Nanobody variants against peptide methionine sulfoxide reductase MsrA

Target, MsrA: MKKEAYFAAGCFWGVEYHFQQQEGVLGAISGYMGGVTPHPSYKEVCSGLTGHLETVKVEYDDEVIDFLTLLKLFFEIHDFTQTNGQGPDIGSQYLSAVFYNNEEEKQHCKDTIEMLNAKGYEVATSLISAHNTPFFEAEEYHQDYYFKHNKIPYCHTRKPIF

Starting nanobody (VHH): QVQLVESGGGLVQAGGSLRLSCAASGFTFSYNVFGWYRQAPGKQRELVAAINQDGGALYADFVKGRFTISRGNAKNTVYLQMNSLSVEDTAVYYCATFVISVGGTGGEFYWGQGTQVTVSS

Folding the sequences together gives this model.
């Protein structure tokens, strides 16, 4: 069955790249979520005036890959302990968050965060309901950025922790 | 608990001015982006203006320099100064923000209850 999940972990170019590499991921779409403005432009989001987080919508086949596997990848590709951005990217648009669609996703997030905290991390990831939080797709030139430019993300290096 | 309470609406003649206020409580005010929205009868709610933590502002095209959003961090209040009002500005005006609970569950988009602005010709 086709499902979707929403992950914010800093600059969506690098996040998008990592999810696109996973078998069972049908698409990774860069966009904006959690702000006060509808239909924001990239320029508006980067101005810090909207409150939107750079977010990736991951479309996946739940017969091939599950939400928990995607969630573990999410935590492995960024510094989830940073509270003011992601690496050198400072600003609220780069904050760590999961926008969960239902109670099952929320519980997976809580369980995973509890496990990370027990390992001594100070998890700063926010858990936000997607129910009342529309996702706005970013402009076409932002989609598939690293693939189109034949580059590898420098800020979103995967580090196994599970 | 997070609260947004709008005030300052009322009846005003076309060409007149109003100053709306949005008093915020239950979260750390100085870190949030705030928006003013409006909704006229039978129409969709639309963004009027937004302001970030540093006082940078964004305006809808229909504002055309007539409105100014500002914030008073000492009073935990966001303002909308509305000048050169016309009948088309008649609407309920809402304050909104998104509150993020860093390191936990909870974080939602919050709306005030609204304040009526009525512009007579």
């Amino acid at each position: 069955m086709k499902k979707e999940a929403y992950f914010a972990a800093g600059c969506f170019w690098g996040v998008e790249y990592h999810f696109q590499q996973q078998e069972g991921v049908l698409g990774a779409i860069s966009g904006y979520m959690g702000g006060v403005t509808p239909h924001p432009s990239y320029k508006e989001v980067c101005s810090g005036l909207t409150g939107h987080l750079e977010t990736v919508k991951v479309e996946y086949d739940d017969e091939v890959i599950d939400f928990l596997t995607l969630l573990k990848l999410f935590f492995e590709i960024h510094d989830f302990t940073q509270t003011n951005g992601q690496g050198p990217d400072i600003g609220s648009q780069y904050l760590s968050a999961v926008f969960y669609n239902n109670e099952e996703e929320k519980q997976h997030c809580k369980d995973t965060i509890e496990m990370l905290n027990a390992k001594g991390y100070e998890v700063a990831t926010s858990l936000i309901s997607a129910h009342n939080t529309p996702f706005f797709e970013a402009e076409e030139y932002h989609q598939d950025y690293y693939f189109k430019h034949n580059k590898i993300p420098y800020c979103h290096t995967r580090k196994p922790i599970f | 608990q997070v609260q947004l309470v709008e005030s300052g609406g009322g009846l005003v003649q076309a060409g007149g001015s109003l100053r709306l206020s949005c008093a915020a409580s239950g979260f750390t005010f100085s870190y949030n982006v705030f928006g003013w929205y409006r909704q006229a009868p039978g129409k969709q709610r639309e963004l009027v203006a937004a302001i970030n933590q540093d006082g940078g502002a964004l305006y809808a095209d229909f504002v055309k320099g007539r409105f100014t959003i500002s914030r008073g961090n000492a009073k935990n209040t966001v303002y909308l100064q509305m000048n050169s009002l016309s009948v088309e500005d008649t609407a309920v005006y809402y304050c909104a923000t998104f509150v993020i609970s860093v390191g936990g569950t909870g974080g939602e988009f919050y709306w005030g209850q609204g304040t009526q602005v009525t512009v007579s010709s």

The site has two main parts. One consists of the target loops G34 to P38 and G48 to G51, with helical E44 nearby. Binder V33, Y37, L47, N52, L58 and F109 cover this surface. The other lies along target A124 to S129, a loop running into a strand, where the binder's CDR3 forms backbone hydrogen bonds. Residues are numbered sequentially along each chain, without an antibody numbering scheme.

All structures and all changes in binding described here are computed, and none has been checked by measurement. Each mutant is built on and compared with the reference, the best design so far, which is initially the starting nanobody.

1. F98A+S101E+V102I, all in CDR3, comes out far ahead in the prediction. Alanine gives up the phenyl ring's packing against target G34, F99, I128 and T133, and only grazes G34. Binder E101 keeps the backbone hydrogen bond to target S126, while I102 brings a larger aliphatic group to target T83 and A124. A backbone bond to target L127 passes from binder G106 to G107, and binder Y37 leaves target P38. The loop may settle more favorably, but no single replacement can be credited. This mutant becomes the reference.

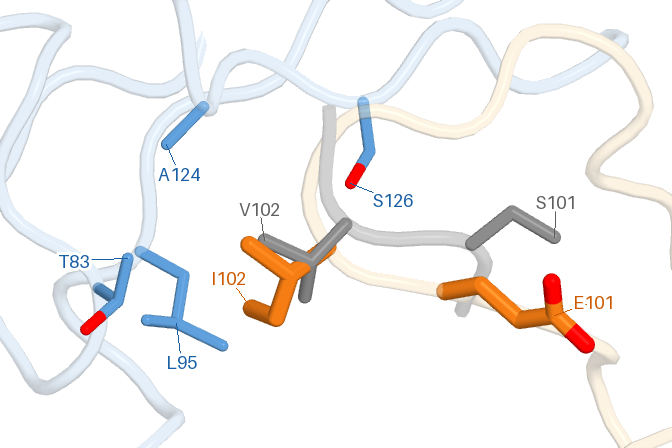
V102I and S101E beside target T83, L95, A124 and S126, with old side chains gray, new ones orange and target residues blue. The close-ups each come from a single predicted structure, whose polar contacts are dashed; the text counts only contacts that most of the models share.

2. G107S, in CDR3, underperforms in silico. The glycine forms backbone hydrogen bonds with target L127 and S129; serine loses them and rests against target I128. New contacts elsewhere, including binder Y31 with target S92 and L95, do not compensate. A side chain here probably fits poorly so close to the strand.

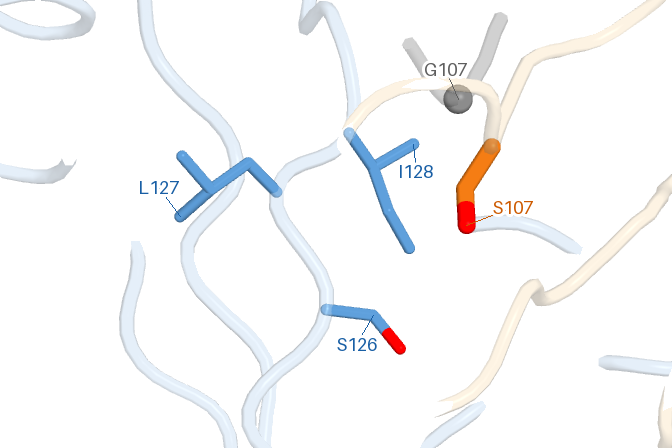
G107S with target S126, L127 and I128.

3. With N52V, in CDR2, predicted affinity decreases sharply. Valine still lies against target L49 but cannot reproduce the asparagine's hydrogen bond to the backbone of target G48. Binder V33 also loses contact with target T50. Nonpolar packing alone appears insufficient at this position.

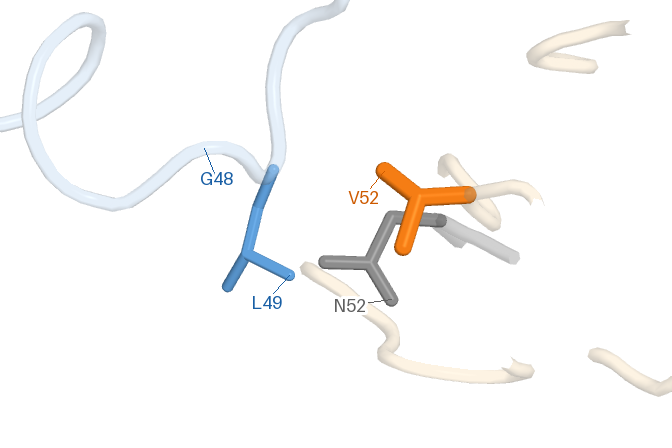
N52V next to target G48 and L49.

4. I102K makes the nanobody much less likely to bind, by the model. The CDR3 isoleucine sits against target T83 and A124, whereas the lysine mutant cannot be placed reliably. A long, charged side chain is plausibly a poor partner for the methyl groups of these small residues.

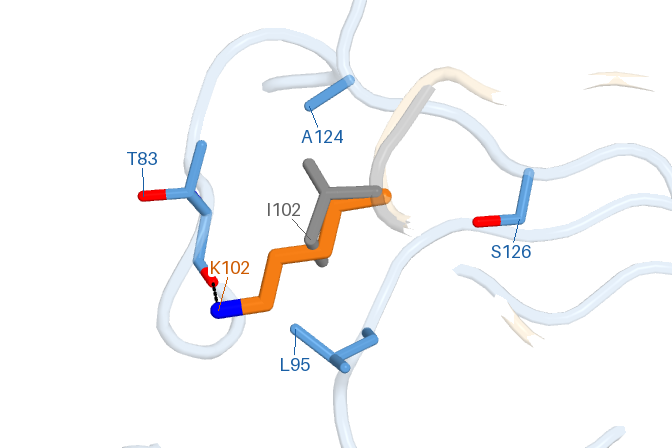
I102K among target T83, L95, A124 and S126.

5. V33Q+F34R+N52Q, spanning CDR1 and CDR2, comes out far behind in the prediction. In the reference, binder V33 nestles against target V36, T50 and G51, binder F34 only brushes V36, and binder N52 bonds to target G48. The mutant has no dependable bound structure. Longer polar side chains may disrupt this close fit, although their effects cannot be separated.

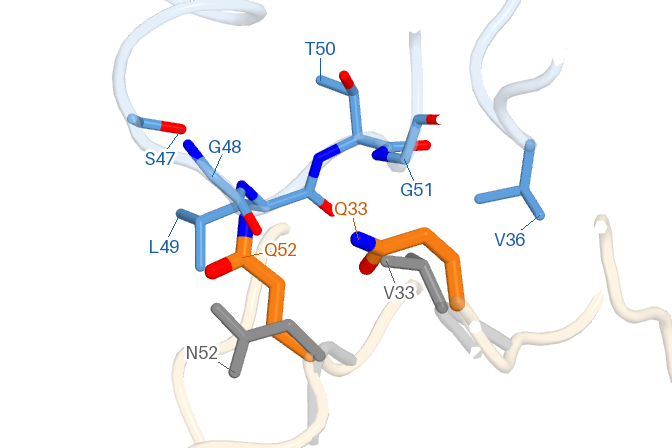
V33Q and N52Q laid onto the reference pose, near target V36, G48, L49, T50 and G51.

6. For A57I, in CDR2, predicted affinity is lower. Alanine and isoleucine both make only marginal contact with target L49. Some packing appears elsewhere, such as binder I100 against target L53, so the contacts do not explain the decline.

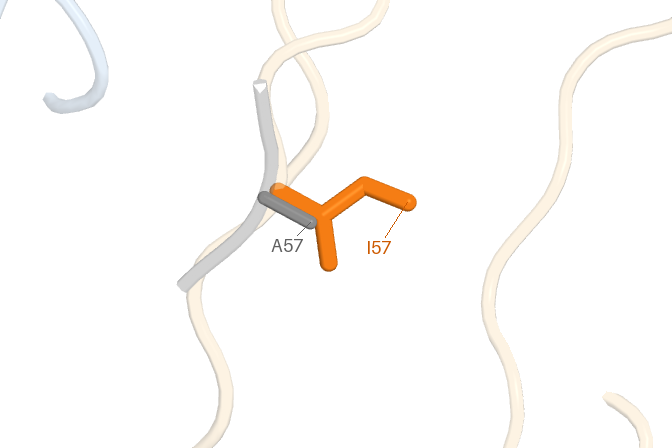
A57I, with no target residue close enough to be drawn.

7. I102W underperforms by a wide margin in silico. The isoleucine's fit against target T83 and A124 gives way to an uncertain binding position. Tryptophan is largely hydrophobic, but its rigid indole may be too bulky. Together with I102K, this suggests that size and shape matter here as well as polarity.

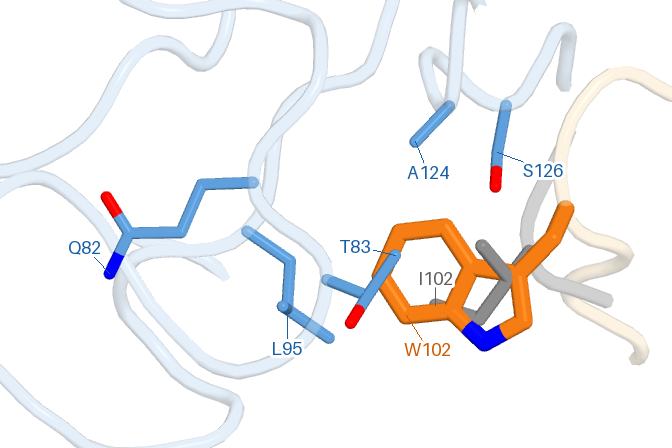
I102W among target Q82, T83, L95, A124 and S126.

8. Predicted affinity decreases greatly with G107N. Unlike serine, asparagine preserves the backbone bonds to target L127 and S129, and it too leans on target I128. Lost bonds therefore cannot explain this result. The loop may need a conformation that glycine adopts easily, or any side chain may crowd the strand.

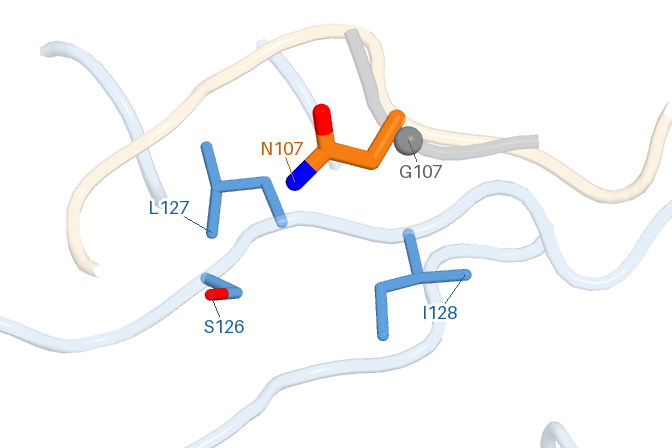
G107N alongside target S126, L127 and I128.

9. G106M, in CDR3, is far less likely to bind, by the model. The glycine hardly touches target L127, yet with methionine no reliable complex emerges. A residue with little direct contact can still matter, here perhaps by letting the loop turn so that its neighbors reach the strand.

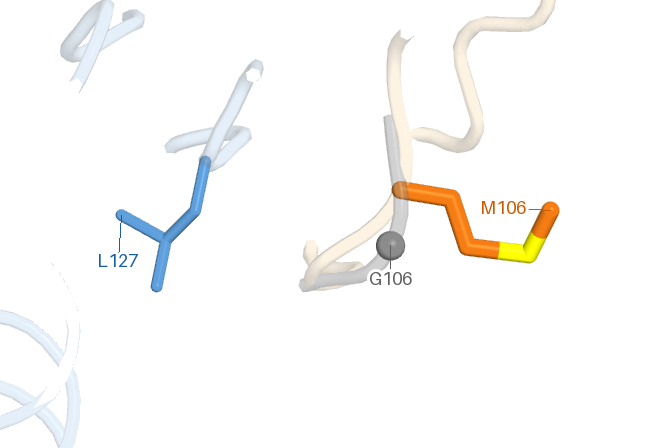
G106M near target L127.

10. N52V+T105Y+G106A comes out a long way behind in the prediction. In the reference, CDR3 residue T105 lies against target L127 and makes a backbone hydrogen bond to target K106. The mutant's placement is too uncertain to assign contacts. N52V is already unfavorable alone, so the result says little about tyrosine or alanine individually.

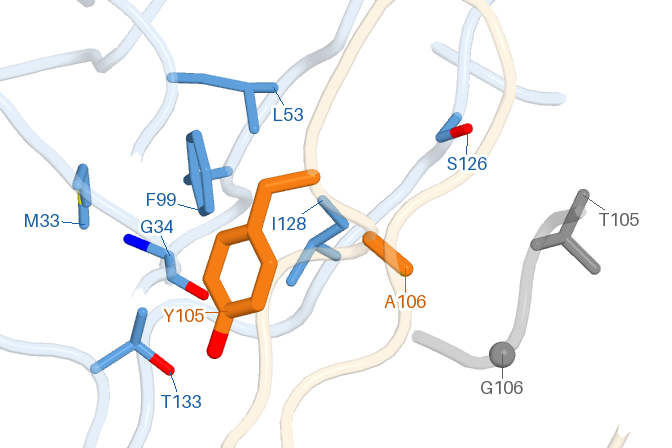
T105Y and G106A laid onto the reference pose, with target residues including G34, L53, F99, S126 and I128.

11. With V33F+N52Y+A96N, one replacement in each CDR, predicted affinity is much lower. Binder V33 and N52 fit closely against the target loops, while binder A96 only skims target V36. No convincing arrangement is found for the mutant. The aromatic rings may overfill the space around target G48 to G51, but neither is tested alone.

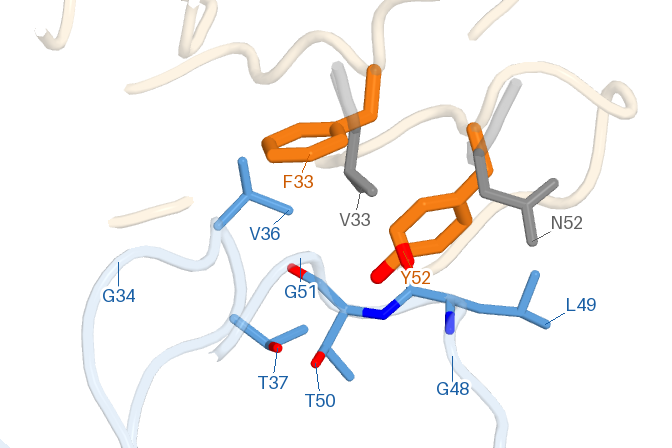
V33F and N52Y facing target G34, V36, T37 and G48 to G51.

12. T97R, at the base of CDR3, comes out behind in the prediction. Arginine, like threonine, scarcely reaches target V36. Binder Y37 gains packing with that valine, and binder I100 with target L53. These contacts leave the outcome unexplained.

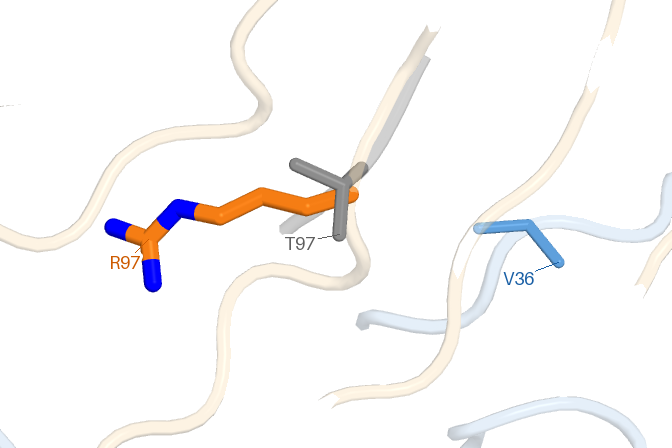
T97R near target V36.

13. G56L+I100Q+G107A strongly underperforms in silico. In the reference, CDR2 residue G56 is at the fringe of target L49, binder I100 rests on target I128, and binder G107 bonds to the strand. The mutant cannot be positioned with confidence. Removing G107 is a likely contributor, given the single mutants there, and glutamine may also suit the nonpolar I128 poorly.

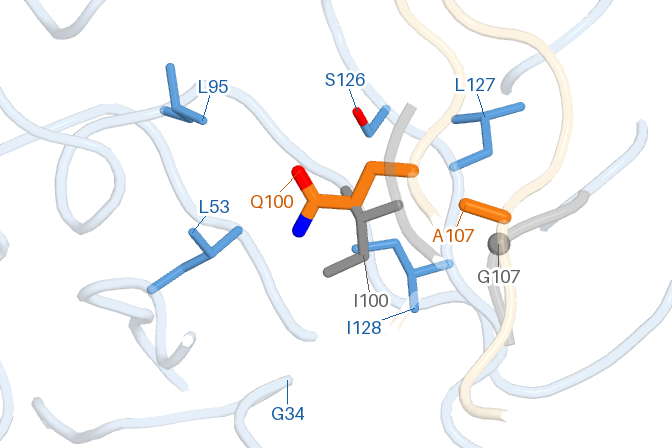
G107A and I100Q with target G34, L53, L95 and S126 to I128.

14. For G56S+A57G+G103N, predicted affinity decreases steeply. The original CDR2 residues have only glancing contact with target L49, whereas G103 in CDR3 pairs its backbone with that of target A124. No trustworthy binding geometry remains. Asparagine could distort that pairing, though the CDR2 replacements may share responsibility.

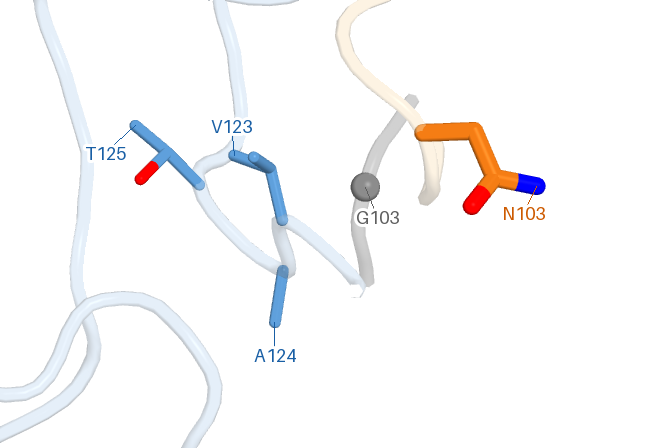
G103N beside target V123, A124 and T125.

15. L58V+E101D+F109L is much less likely to bind, by the model. In CDR2, valine retains target L49 but no longer reaches target T37. In CDR3, aspartate keeps the backbone bond to target S126, and leucine still meets target V36. Despite some gains elsewhere, binder V33, L47 and I100 lose their packing with target V36, P38 and I128, respectively. Shrinking three side chains at once may loosen the wider interface.

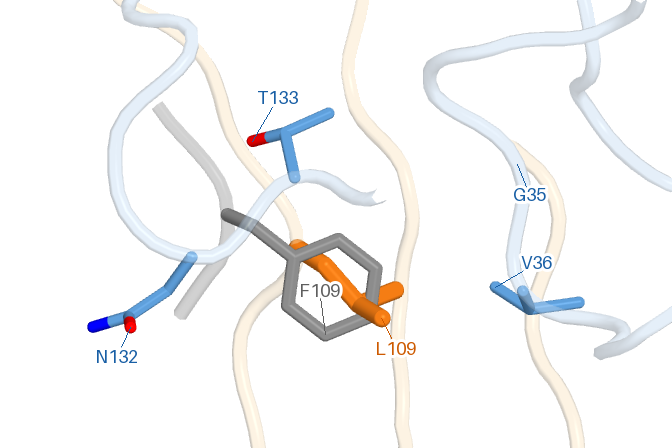
F109L among target G35, V36, N132 and T133.

16. With Y31T, in CDR1, predicted affinity increases. Neither the reference tyrosine nor the threonine holds a steady contact with the target. Elsewhere, binder Y37 regains target P38 and binder I100 meets target G34, while binder V33 loses target T50. The benefit is presumably indirect, perhaps a small change in how the nanobody seats. This mutant becomes the reference.

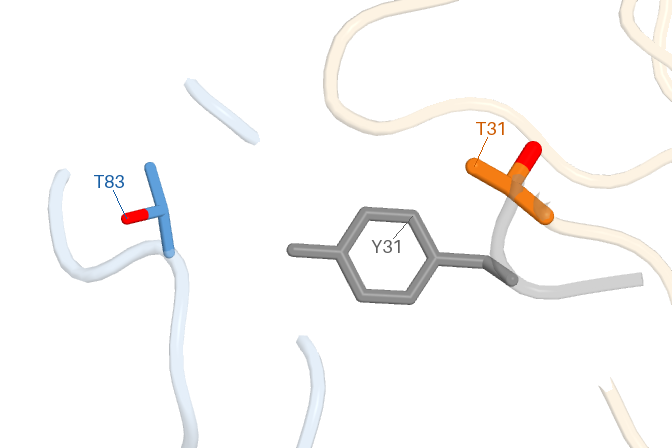
Y31T with target T83.

17. T97S+G107F+F109L, all in CDR3, comes out far behind the new reference in the prediction. Binder S97 remains peripheral to target V36, and binder L109 still packs there. Binder F107 loses the backbone bonds to target L127 and S129 and only grazes I128. Although binder G106 picks up a bond to L127, binder T105 loses its packing there and G103 its bond to target S126. Disruption by the phenyl ring would agree with the other G107 mutants, but is not isolated here.

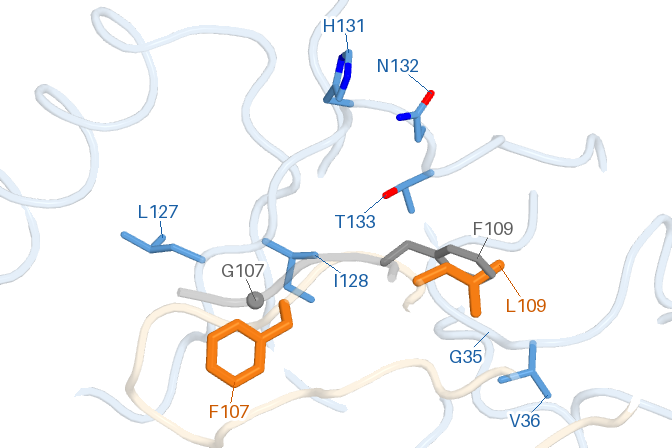
F109L and G107F with target residues including G35, V36, L127, I128 and T133.

The best design overall is mutant 16, which carries Y31T+F98A+S101E+V102I: QVQLVESGGGLVQAGGSLRLSCAASGFTFSTNVFGWYRQAPGKQRELVAAINQDGGALYADFVKGRFTISRGNAKNTVYLQMNSLSVEDTAVYYCATAVIEIGGTGGEFYWGQGTQVTVSS

Its predicted affinity is far higher than that of the starting nanobody, and its interface is modelled with moderate confidence.

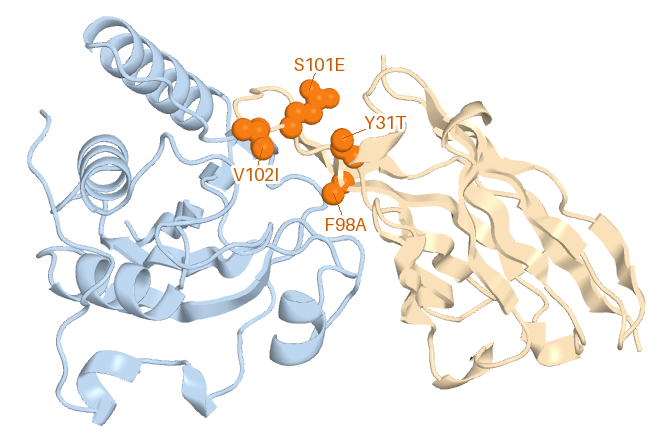
The whole final complex, with the target pale blue, the binder pale orange and side chains that differ from the start as orange spheres.

The predictions favor a binder that engages both parts of the site. At the target loops, binder V33 supplies compact nonpolar packing against V36 and G51, and binder N52 supplies a short amide that bonds to the G48 backbone. Aromatic and aliphatic binder residues surround them: Y37 bonds to the backbone of target V36 and covers P38, L47 meets target T37 and P38, L58 meets target E44 and L49, and F109 rests on target V36.

Along target A124 to S129, the favored recognition is largely through backbone, using binder E101, G103, G104 and G107. Binder I100, T105 and E108 add packing against target I128, L127 and S129, respectively. Single replacements support keeping glycine at binder positions 106 and 107, and a medium-sized aliphatic side chain at 102. Threonine is preferred to tyrosine at 31, whereas A98, E101 and I102 improve on the starting residues only as a tested set.

The predictions disfavor lysine or tryptophan at binder position 102, loss of the asparagine at 52, and side chains on the glycines at 106 and 107. Added bulk at the peripheral positions 57 and 97 also lowers predicted affinity, even though new contacts appear elsewhere.